Interviewer: The target is a TetR family transcriptional regulator from Cupriavidus: MASPASNTATPSHRPPQRMTRRGEEKRALILSTAADMFLEHGYDGVSLDDIVKACGGSKTNVYSFFGGKDGLFVAVVERLCDRFLEKTEKGVDVSHCDAAQGLDKIAHSFLQSLLEERHLAFLRLIFAESRRFPALGKAWYTRGPAATCAYVAAFLGSQQAKGTRLSASPEVSARLFHGMVLASVLHRTLATGIRPDDSEIDALVRDAVAVIVPAIDAGAPSAVPRKR

The starting nanobody, numbered sequentially like the target, is: QLQLQESGPGLVKPSETLSLTCTVSGGSTNSLTHYWGWIRQPPGKGLEWIGDILHDVIAYYNPSLENRVTISVDTSKNQFSLKLSSVTAADTAVYYCARARRDASYLLGFDVRGQGTLVTVSS

A model of the two together, with the target as the first chain:
Amino acid sequence: MASPASNTATPSHRPPQRMTRRGEEKRALILSTAADMFLEHGYDGVSLDDIVKACGGSKTNVYSFFGGKDGLFVAVVERLCDRFLEKTEKGVDVSHCDAAQGLDKIAHSFLQSLLEERHLAFLRLIFAESRRFPALGKAWYTRGPAATCAYVAAFLGSQQAKGTRLSASPEVSARLFHGMVLASVLHRTLATGIRPDDSEIDALVRDAVAVIVPAIDAGAPSAVPRKR
Amino acid sequence: QLQLQESGPGLVKPSETLSLTCTVSGGSTNSLTHYWGWIRQPPGKGLEWIGDILHDVIAYYNPSLENRVTISVDTSKNQFSLKLSSVTAADTAVYYCARARRDASYLLGFDVRGQGTLVTVSS
Repeated sequence: MASPASNTATPSHRPPQRMTRRGEEKRALILSTAADMFLEHGYDGVSLDDIVKACGGSKTNVYSFFGGKDGLFVAVVERLCDRFLEKTEKGVDVSHCDAAQGLDKIAHSFLQSLLEERHLAFLRLIFAESRRFPALGKAWYTRGPAATCAYVAAFLGSQQAKGTRLSASPEVSARLFHGMVLASVLHRTLATGIRPDDSEIDALVRDAVAVIVPAIDAGAPSAVPRKR
Repeated sequence: QLQLQESGPGLVKPSETLSLTCTVSGGSTNSLTHYWGWIRQPPGKGLEWIGDILHDVIAYYNPSLENRVTISVDTSKNQFSLKLSSVTAADTAVYYCARARRDASYLLGFDVRGQGTLVTVSS
């Protein structure tokens, strides 16, 4: 079995260590201030002086906490990923769902988070800057898509252990589900600004779920009723 | 009522591998936002962070240990584990499993911790 750490190192990670309450609060303020500024103005449009003026910190704090502007930029990406995943997790309780119900809830929550204007701005920033800053692209991919796919795969693995038939292994099913649900929205909405309405989202999710958890025309009904 | 419980041998011979398991109850190891990790306290010393992971895709290890340490999660058993290879007497400590906060605004934040288990490295 492959080691969990075989390819997961990130350049901006700092080990958990105790800081003073004041230090933690200052770091968080610099980070949230920088996130807003980078989203609005891009990497090149923001200086460390601008950030310090906006939040009252110091350049010494930025170097101490983040290793400079580039480290701060990657930390902002990590923070925004965590914030968006937190919003997604609040909308998902799959503890009593069958596979289809759980995938439906997960997909709707992911799409609701994804379609927020702040999240779309974040994705535009990532794709504009990731070639220039490979560490930023790695941070986004690892904390966003890879973590999301792992979450779905673990859910599907638990469902398969209970007897649910999947179109493929839990890992492949999760990757395919992620791609089906998110890619069509990313292509159109990021490129044109046109957002799907609720009925389009419902249909997309329904179709993706049906591909991953095919209905059994002649098979036994699910032990847990599907929710609407 | 999330609870964490360490298990594993309390005695390990030098040069062998220390192996511990943490069983999670009252919650799930399958999380979008929480990391699962290990800390230790050698006799007479402060707490030392060993590492933490989110699923199989994101792992962070203490640089002083990273060549010898592996953390893994088995979501089907709702457990996570620690393997520390090539141990010496310096690895004698109380080992705690813990849940870490994912919020990158805080570099430190184990919000749930097990009771700890003493592991002695001795001939």

All structures and binding changes here are computed predictions, not lab measurements.

Is the A104G candidate predicted to bind worse than the starting design, our reference?

Designer: No, far better, and it becomes the reference. In CDR3, the Ala104 backbone hydrogen-bonds to target Arg27. With glycine the pose shifts, and the backbone bonds to target Asp82 and Arg143 instead. Binder Asp103 also gains salt bridges with target Arg27 and Arg79. Glycine's flexibility may help the loop settle there.

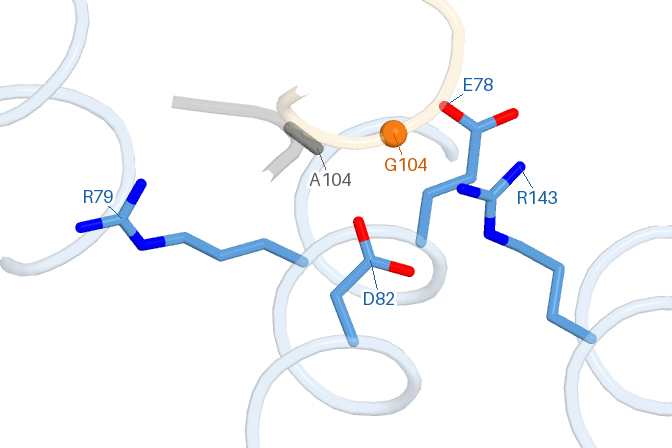
A104G, with the old residue in gray, the new in orange, and target Glu78, Arg79, Asp82 and Arg143 in blue. Dashes in these pictures mark polar contacts in a single prediction; the text goes by what most predictions agree on, which may be fewer bonds.

Interviewer: Rate D103I as positive, negative or null for predicted affinity.

Designer: Strongly negative, most likely. Binder Asp103 pairs with target Arg27 and Arg79, despite the like charge of target Asp82 nearby. Isoleucine cannot form those salt bridges, a plausible cause, though the candidate has no reliable pose to inspect.

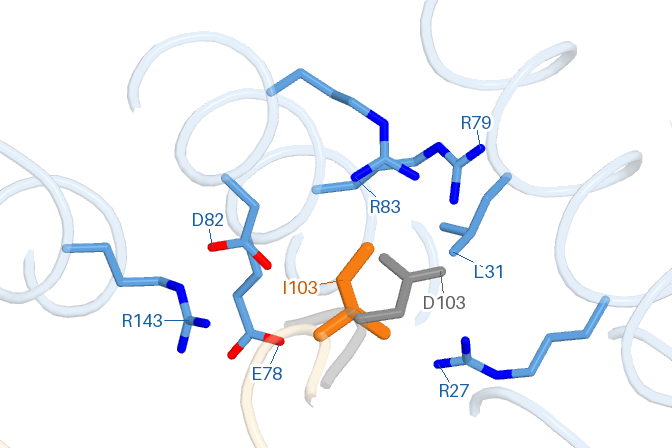
D103I laid onto the reference pose, near target Arg27, Arg79 and Asp82.

Interviewer: Do S31T, D56N and F110E together reduce affinity?

Designer: No, predicted affinity increases, and all three join the reference. In CDR1, Thr31 keeps serine's hydrogen bond to target Glu89. CDR2 position 56 loses its contact with target Ser3, and CDR3 position 110 has no lasting contact either way. The pose shifts, and binder Leu108 gains a backbone bond to target Arg18. No single edit can take the credit.

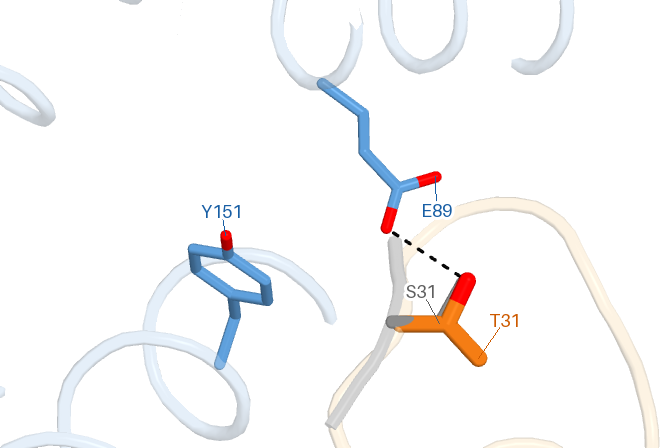
S31T beside target Glu89 and Tyr151.

Interviewer: How does binding shift, if at all, with Y106L?

Designer: It is predicted to shift sharply downward. Tyr106 in CDR3 lies against target Met19, Glu24 and Arg27, and hydrogen-bonds to the Met19 backbone. Leucine, lacking the ring and hydroxyl, keeps none of this. The binder moves, and its Asp103 loses the salt bridge to target Arg27.

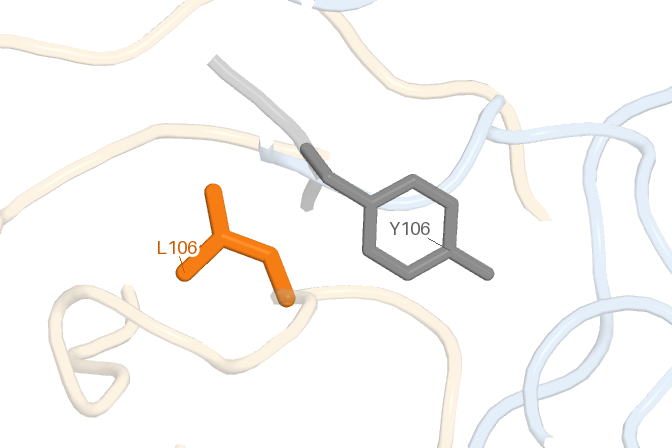
Y106L, with the old binder laid onto the new pose and no target residue close enough to draw.

Interviewer: Is the H55F candidate a stronger binder than the reference?

Designer: No, about equivalent in the prediction, so histidine stays. His55 in CDR2 touches target Ala150, and phenylalanine also reaches Tyr151. But binder Asn30 loses its hydrogen bond to that tyrosine's backbone, which may offset the added packing.

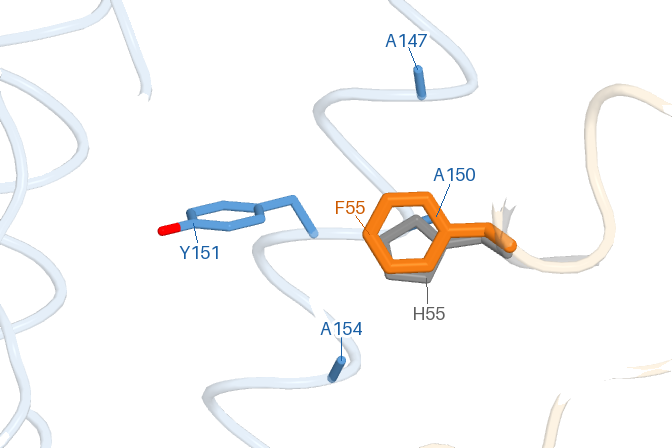
H55F near target Ala147, Ala150, Tyr151 and Ala154.

Interviewer: Classify predicted binding with G104Q as increased, decreased or unchanged.

Designer: Greatly decreased. The backbone bonds to target Asp82 and Arg143 disappear, as do both salt bridges from binder Asp103. Glutamine finds no stable partner in the altered pose, suggesting that the reference loop arrangement accommodates it poorly.

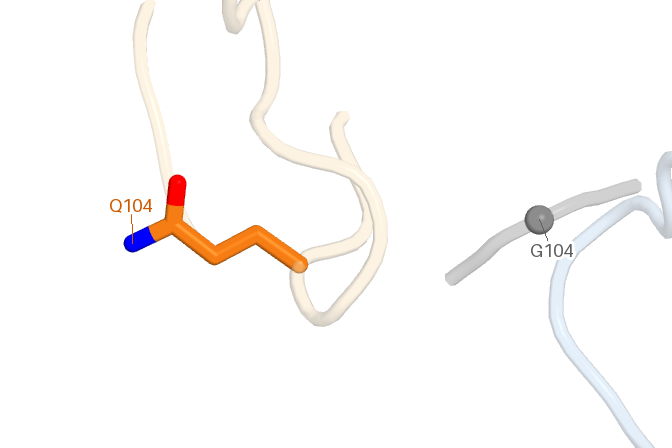
G104Q, with the old binder laid onto the new pose and no target residue within drawing range.

Interviewer: Is the candidate with N30E, H55W and G104L worse at binding?

Designer: Yes, it is predicted to be far worse. In the reference, Asn30 meets target Tyr151 and Ala154, His55 meets target Ala150, and Gly104 bonds to target Asp82 and Arg143. Every replacement is bulkier, but the pose is too uncertain to show which matters.

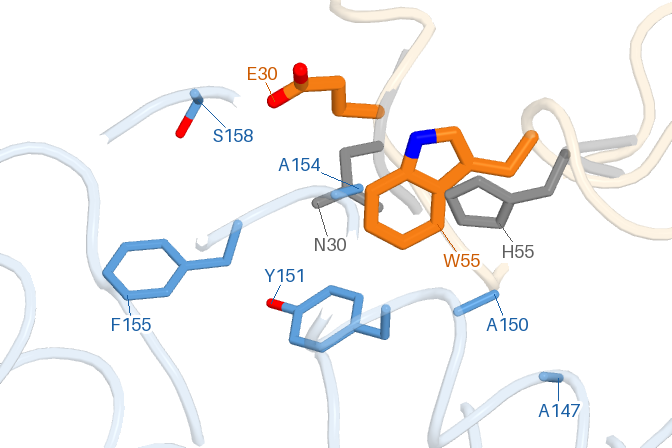
N30E and H55W near target Ala150, Tyr151 and Ala154.

Interviewer: Would you rate L108Y positive, negative or null?

Designer: Negative for predicted affinity. This CDR3 position keeps its backbone bond to target Arg18, and tyrosine adds packing against target Glu24 as the pose shifts. Those contacts don't explain the decline.

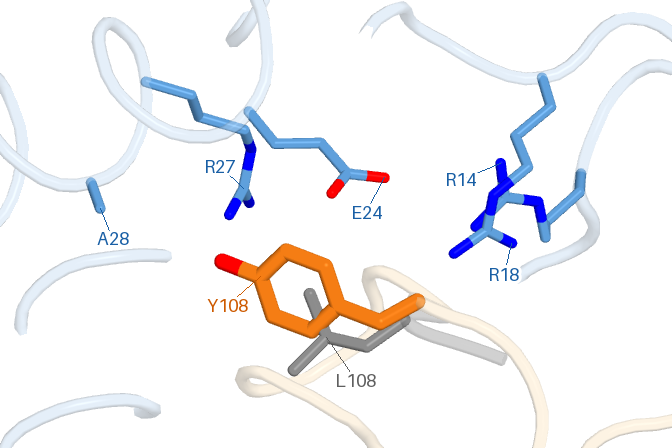
L108Y near target Arg18 and Glu24.

Interviewer: Does R101I reduce affinity?

Designer: No, computed affinity seems steady, and the reference stands. Neither arginine nor isoleucine at this CDR3 position engages the target consistently, which may be why removing the charge matters little.

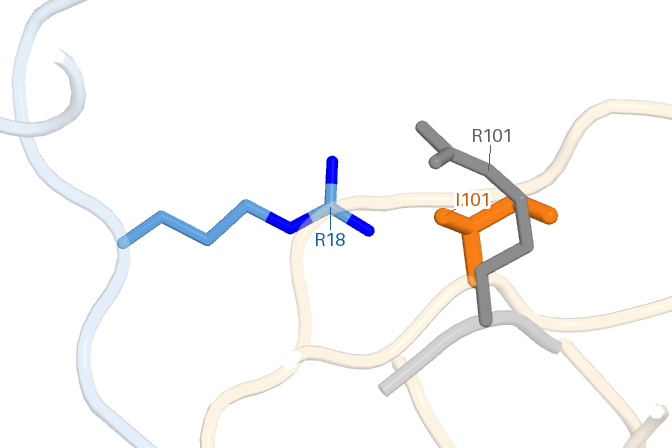
R101I with target Arg18.

Interviewer: Can you tell me how binding shifts with T31H, T33H and G104E?

Designer: Far downward, in the prediction. Both CDR1 histidines retain hydrogen bonds to target Glu89. Binder Glu104 trades glycine's backbone bonds for salt bridges with target Arg27 and Arg79, while the pose shifts and binder Leu108 loses its bond to target Arg18. New charge pairs evidently don't guarantee a gain, though the edits' effects can't be separated.

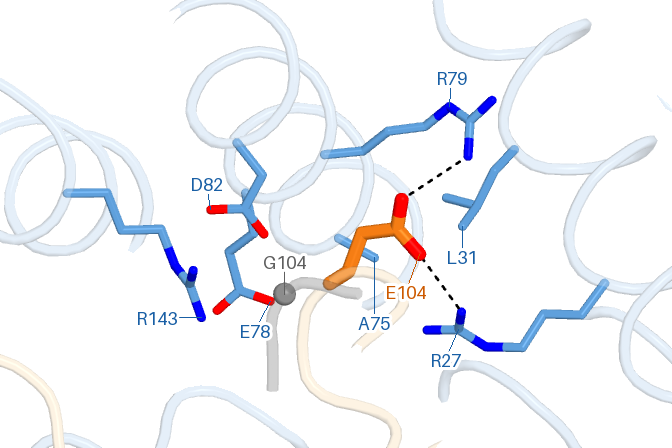
G104E among target Arg27, Leu31, Glu78 and Arg79.

Interviewer: Do N30V, R101Y and S105G make a stronger binder?

Designer: No, a much weaker one is predicted. Binder Val30 still rests on target Tyr151 and Ala154 but lacks asparagine's hydrogen bond. In CDR3, Gly105 only grazes target Glu78, where serine made a backbone bond, and Tyr101 finds no regular partner. Binder Asp103 also loses its salt bridge to target Arg27. Any of these losses could contribute.

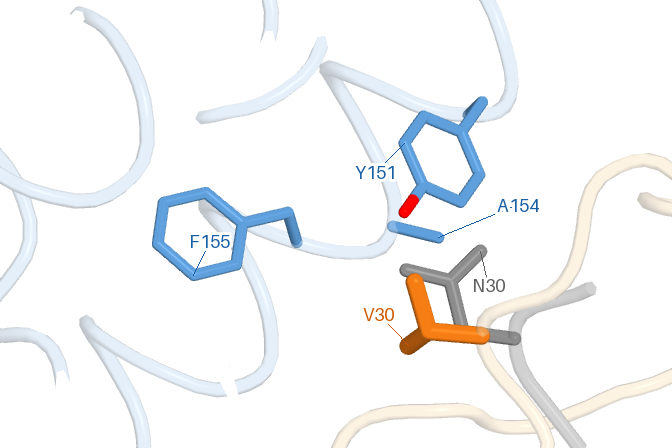
N30V beside target Tyr151, Ala154 and Phe155.

Interviewer: Is binding increased, decreased or unchanged with G104A?

Designer: Essentially unchanged in the prediction, so glycine stays. Alanine now keeps the backbone bonds to target Asp82 and Arg143 and touches Glu78, though binder Thr31 and Leu108 lose hydrogen bonds. Alanine fares far worse than glycine in the starting sequence, so its effect apparently depends on the rest of the binder.

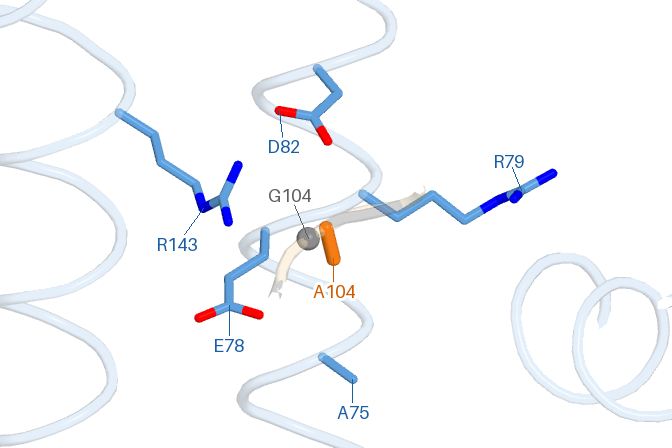
G104A near target Glu78, Asp82 and Arg143.

Interviewer: Is the candidate with Y35D, G104R and Y106D worse than the reference?

Designer: No, predicted binding is about equivalent, and the edits aren't kept. Binder positions 35 and 104 lose their bonds to target Arg143, and Arg104 sits near the like-charged target Arg14. But the binder repositions: its Asp106 lies along target Pro15 and Gln17 through Met19, and its Arg101 pairs with target Glu86. This different arrangement may compensate.

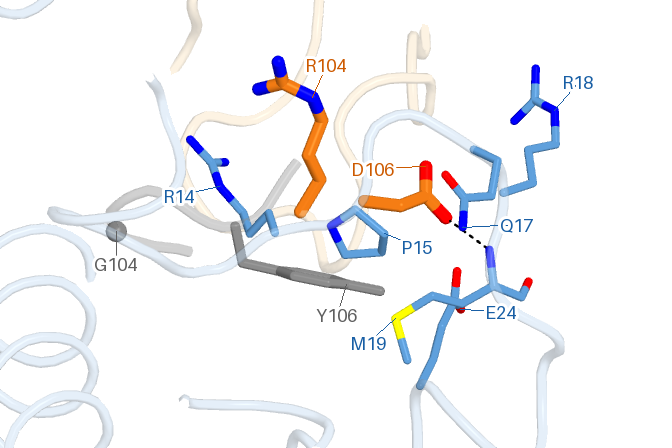
Y106D and G104R, with the old binder laid onto the new pose, near target Arg14, Pro15, Arg18 and Met19.

Interviewer: Rate H55L as positive, negative or null for predicted affinity.

Designer: Positive, most likely, and it becomes the reference. Leucine extends histidine's contact with target Ala150 to Tyr151, while binder Leu32 swaps target Thr88 for Ala147. A nonpolar side chain seems to suit this patch. Phenylalanine reaches the same residues, but leucine preserves binder Asn30's hydrogen bond, which may explain the difference.

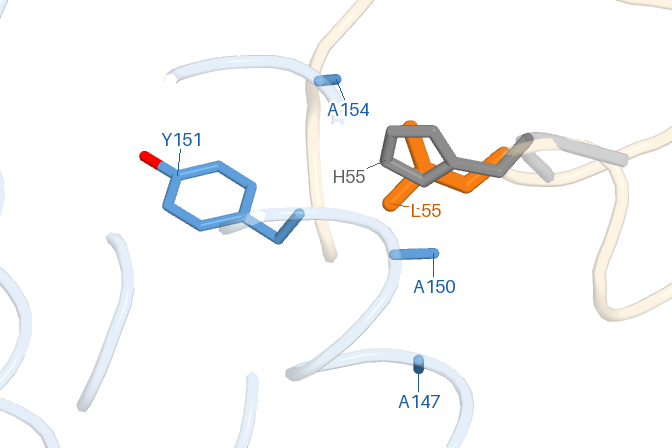
H55L near target Ala147, Ala150 and Tyr151.

Interviewer: Does Y35S reduce affinity?

Designer: Yes, modelled affinity decreases. Tyr35 in CDR1 hydrogen-bonds to target Arg143, and serine is presumably too short to do so. The pose shifts, taking binder Leu55 off target Ala150 and Tyr151 and onto Leu85 and Arg143.

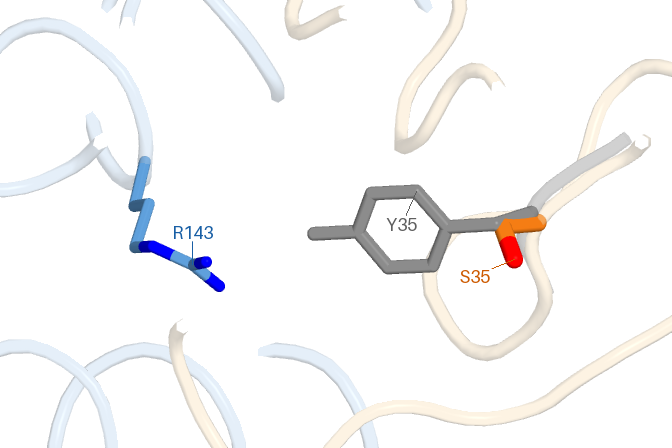
Y35S with target Arg143.

Interviewer: How does binding shift, if at all, with G104N, Y106S and L108I?

Designer: It is expected to shift downward. Binder Asn104 only brushes the site where glycine made backbone bonds, Ser106 gives up tyrosine's packing, and Ile108 loses the bond to target Arg18. Both salt bridges from binder Asp103 go too. CDR3 appears to loosen, with no one edit clearly responsible.

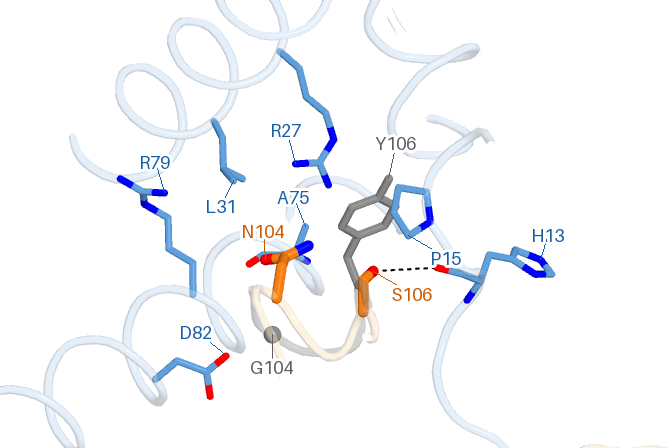
G104N and Y106S with target His13, Pro15, Arg27, Arg79 and Asp82.

Interviewer: Which design is best overall?

Designer: The one carrying S31T, H55L, D56N, A104G and F110E. It is predicted to bind far better than the start, with a confidently modelled interface: QLQLQESGPGLVKPSETLSLTCTVSGGSTNTLTHYWGWIRQPPGKGLEWIGDILLNVIAYYNPSLENRVTISVDTSKNQFSLKLSSVTAADTAVYYCARARRDGSYLLGEDVRGQGTLVTVSS

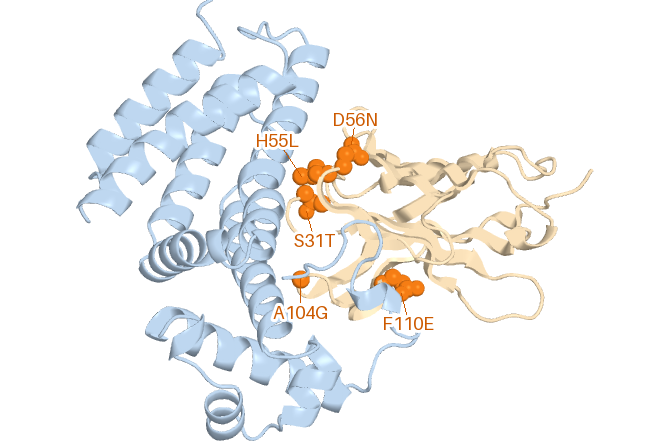
The final complex, with the target pale blue, the binder pale orange and side chains that differ from the start as orange spheres.

Interviewer: What does this target want from a binder?

Designer: In CDR1, the predictions favor hydrogen-bonding residues at 31 and 33 facing target Glu89, with Asn30 bonding to the backbone of target Tyr151. Binder Leu32 and Leu55 supply nonpolar packing around that tyrosine, while binder Tyr35 and Tyr60 hydrogen-bond to target Arg143.

In CDR3, they favor acidic Asp103 between target Arg27 and Arg79, and glycine at 104, or alanine in a suitable background, for backbone bonds to target Asp82 and Arg143. Binder Ser105 bonds to target Glu78, and binder Tyr106 covers target Met19, Glu24 and Arg27.

They disfavor isoleucine at binder position 103, leucine at 106, serine at 35 and tyrosine at 108. Anything larger than alanine at 104 is risky: those candidates all fall behind, except one that draws level with other edits and a different pose.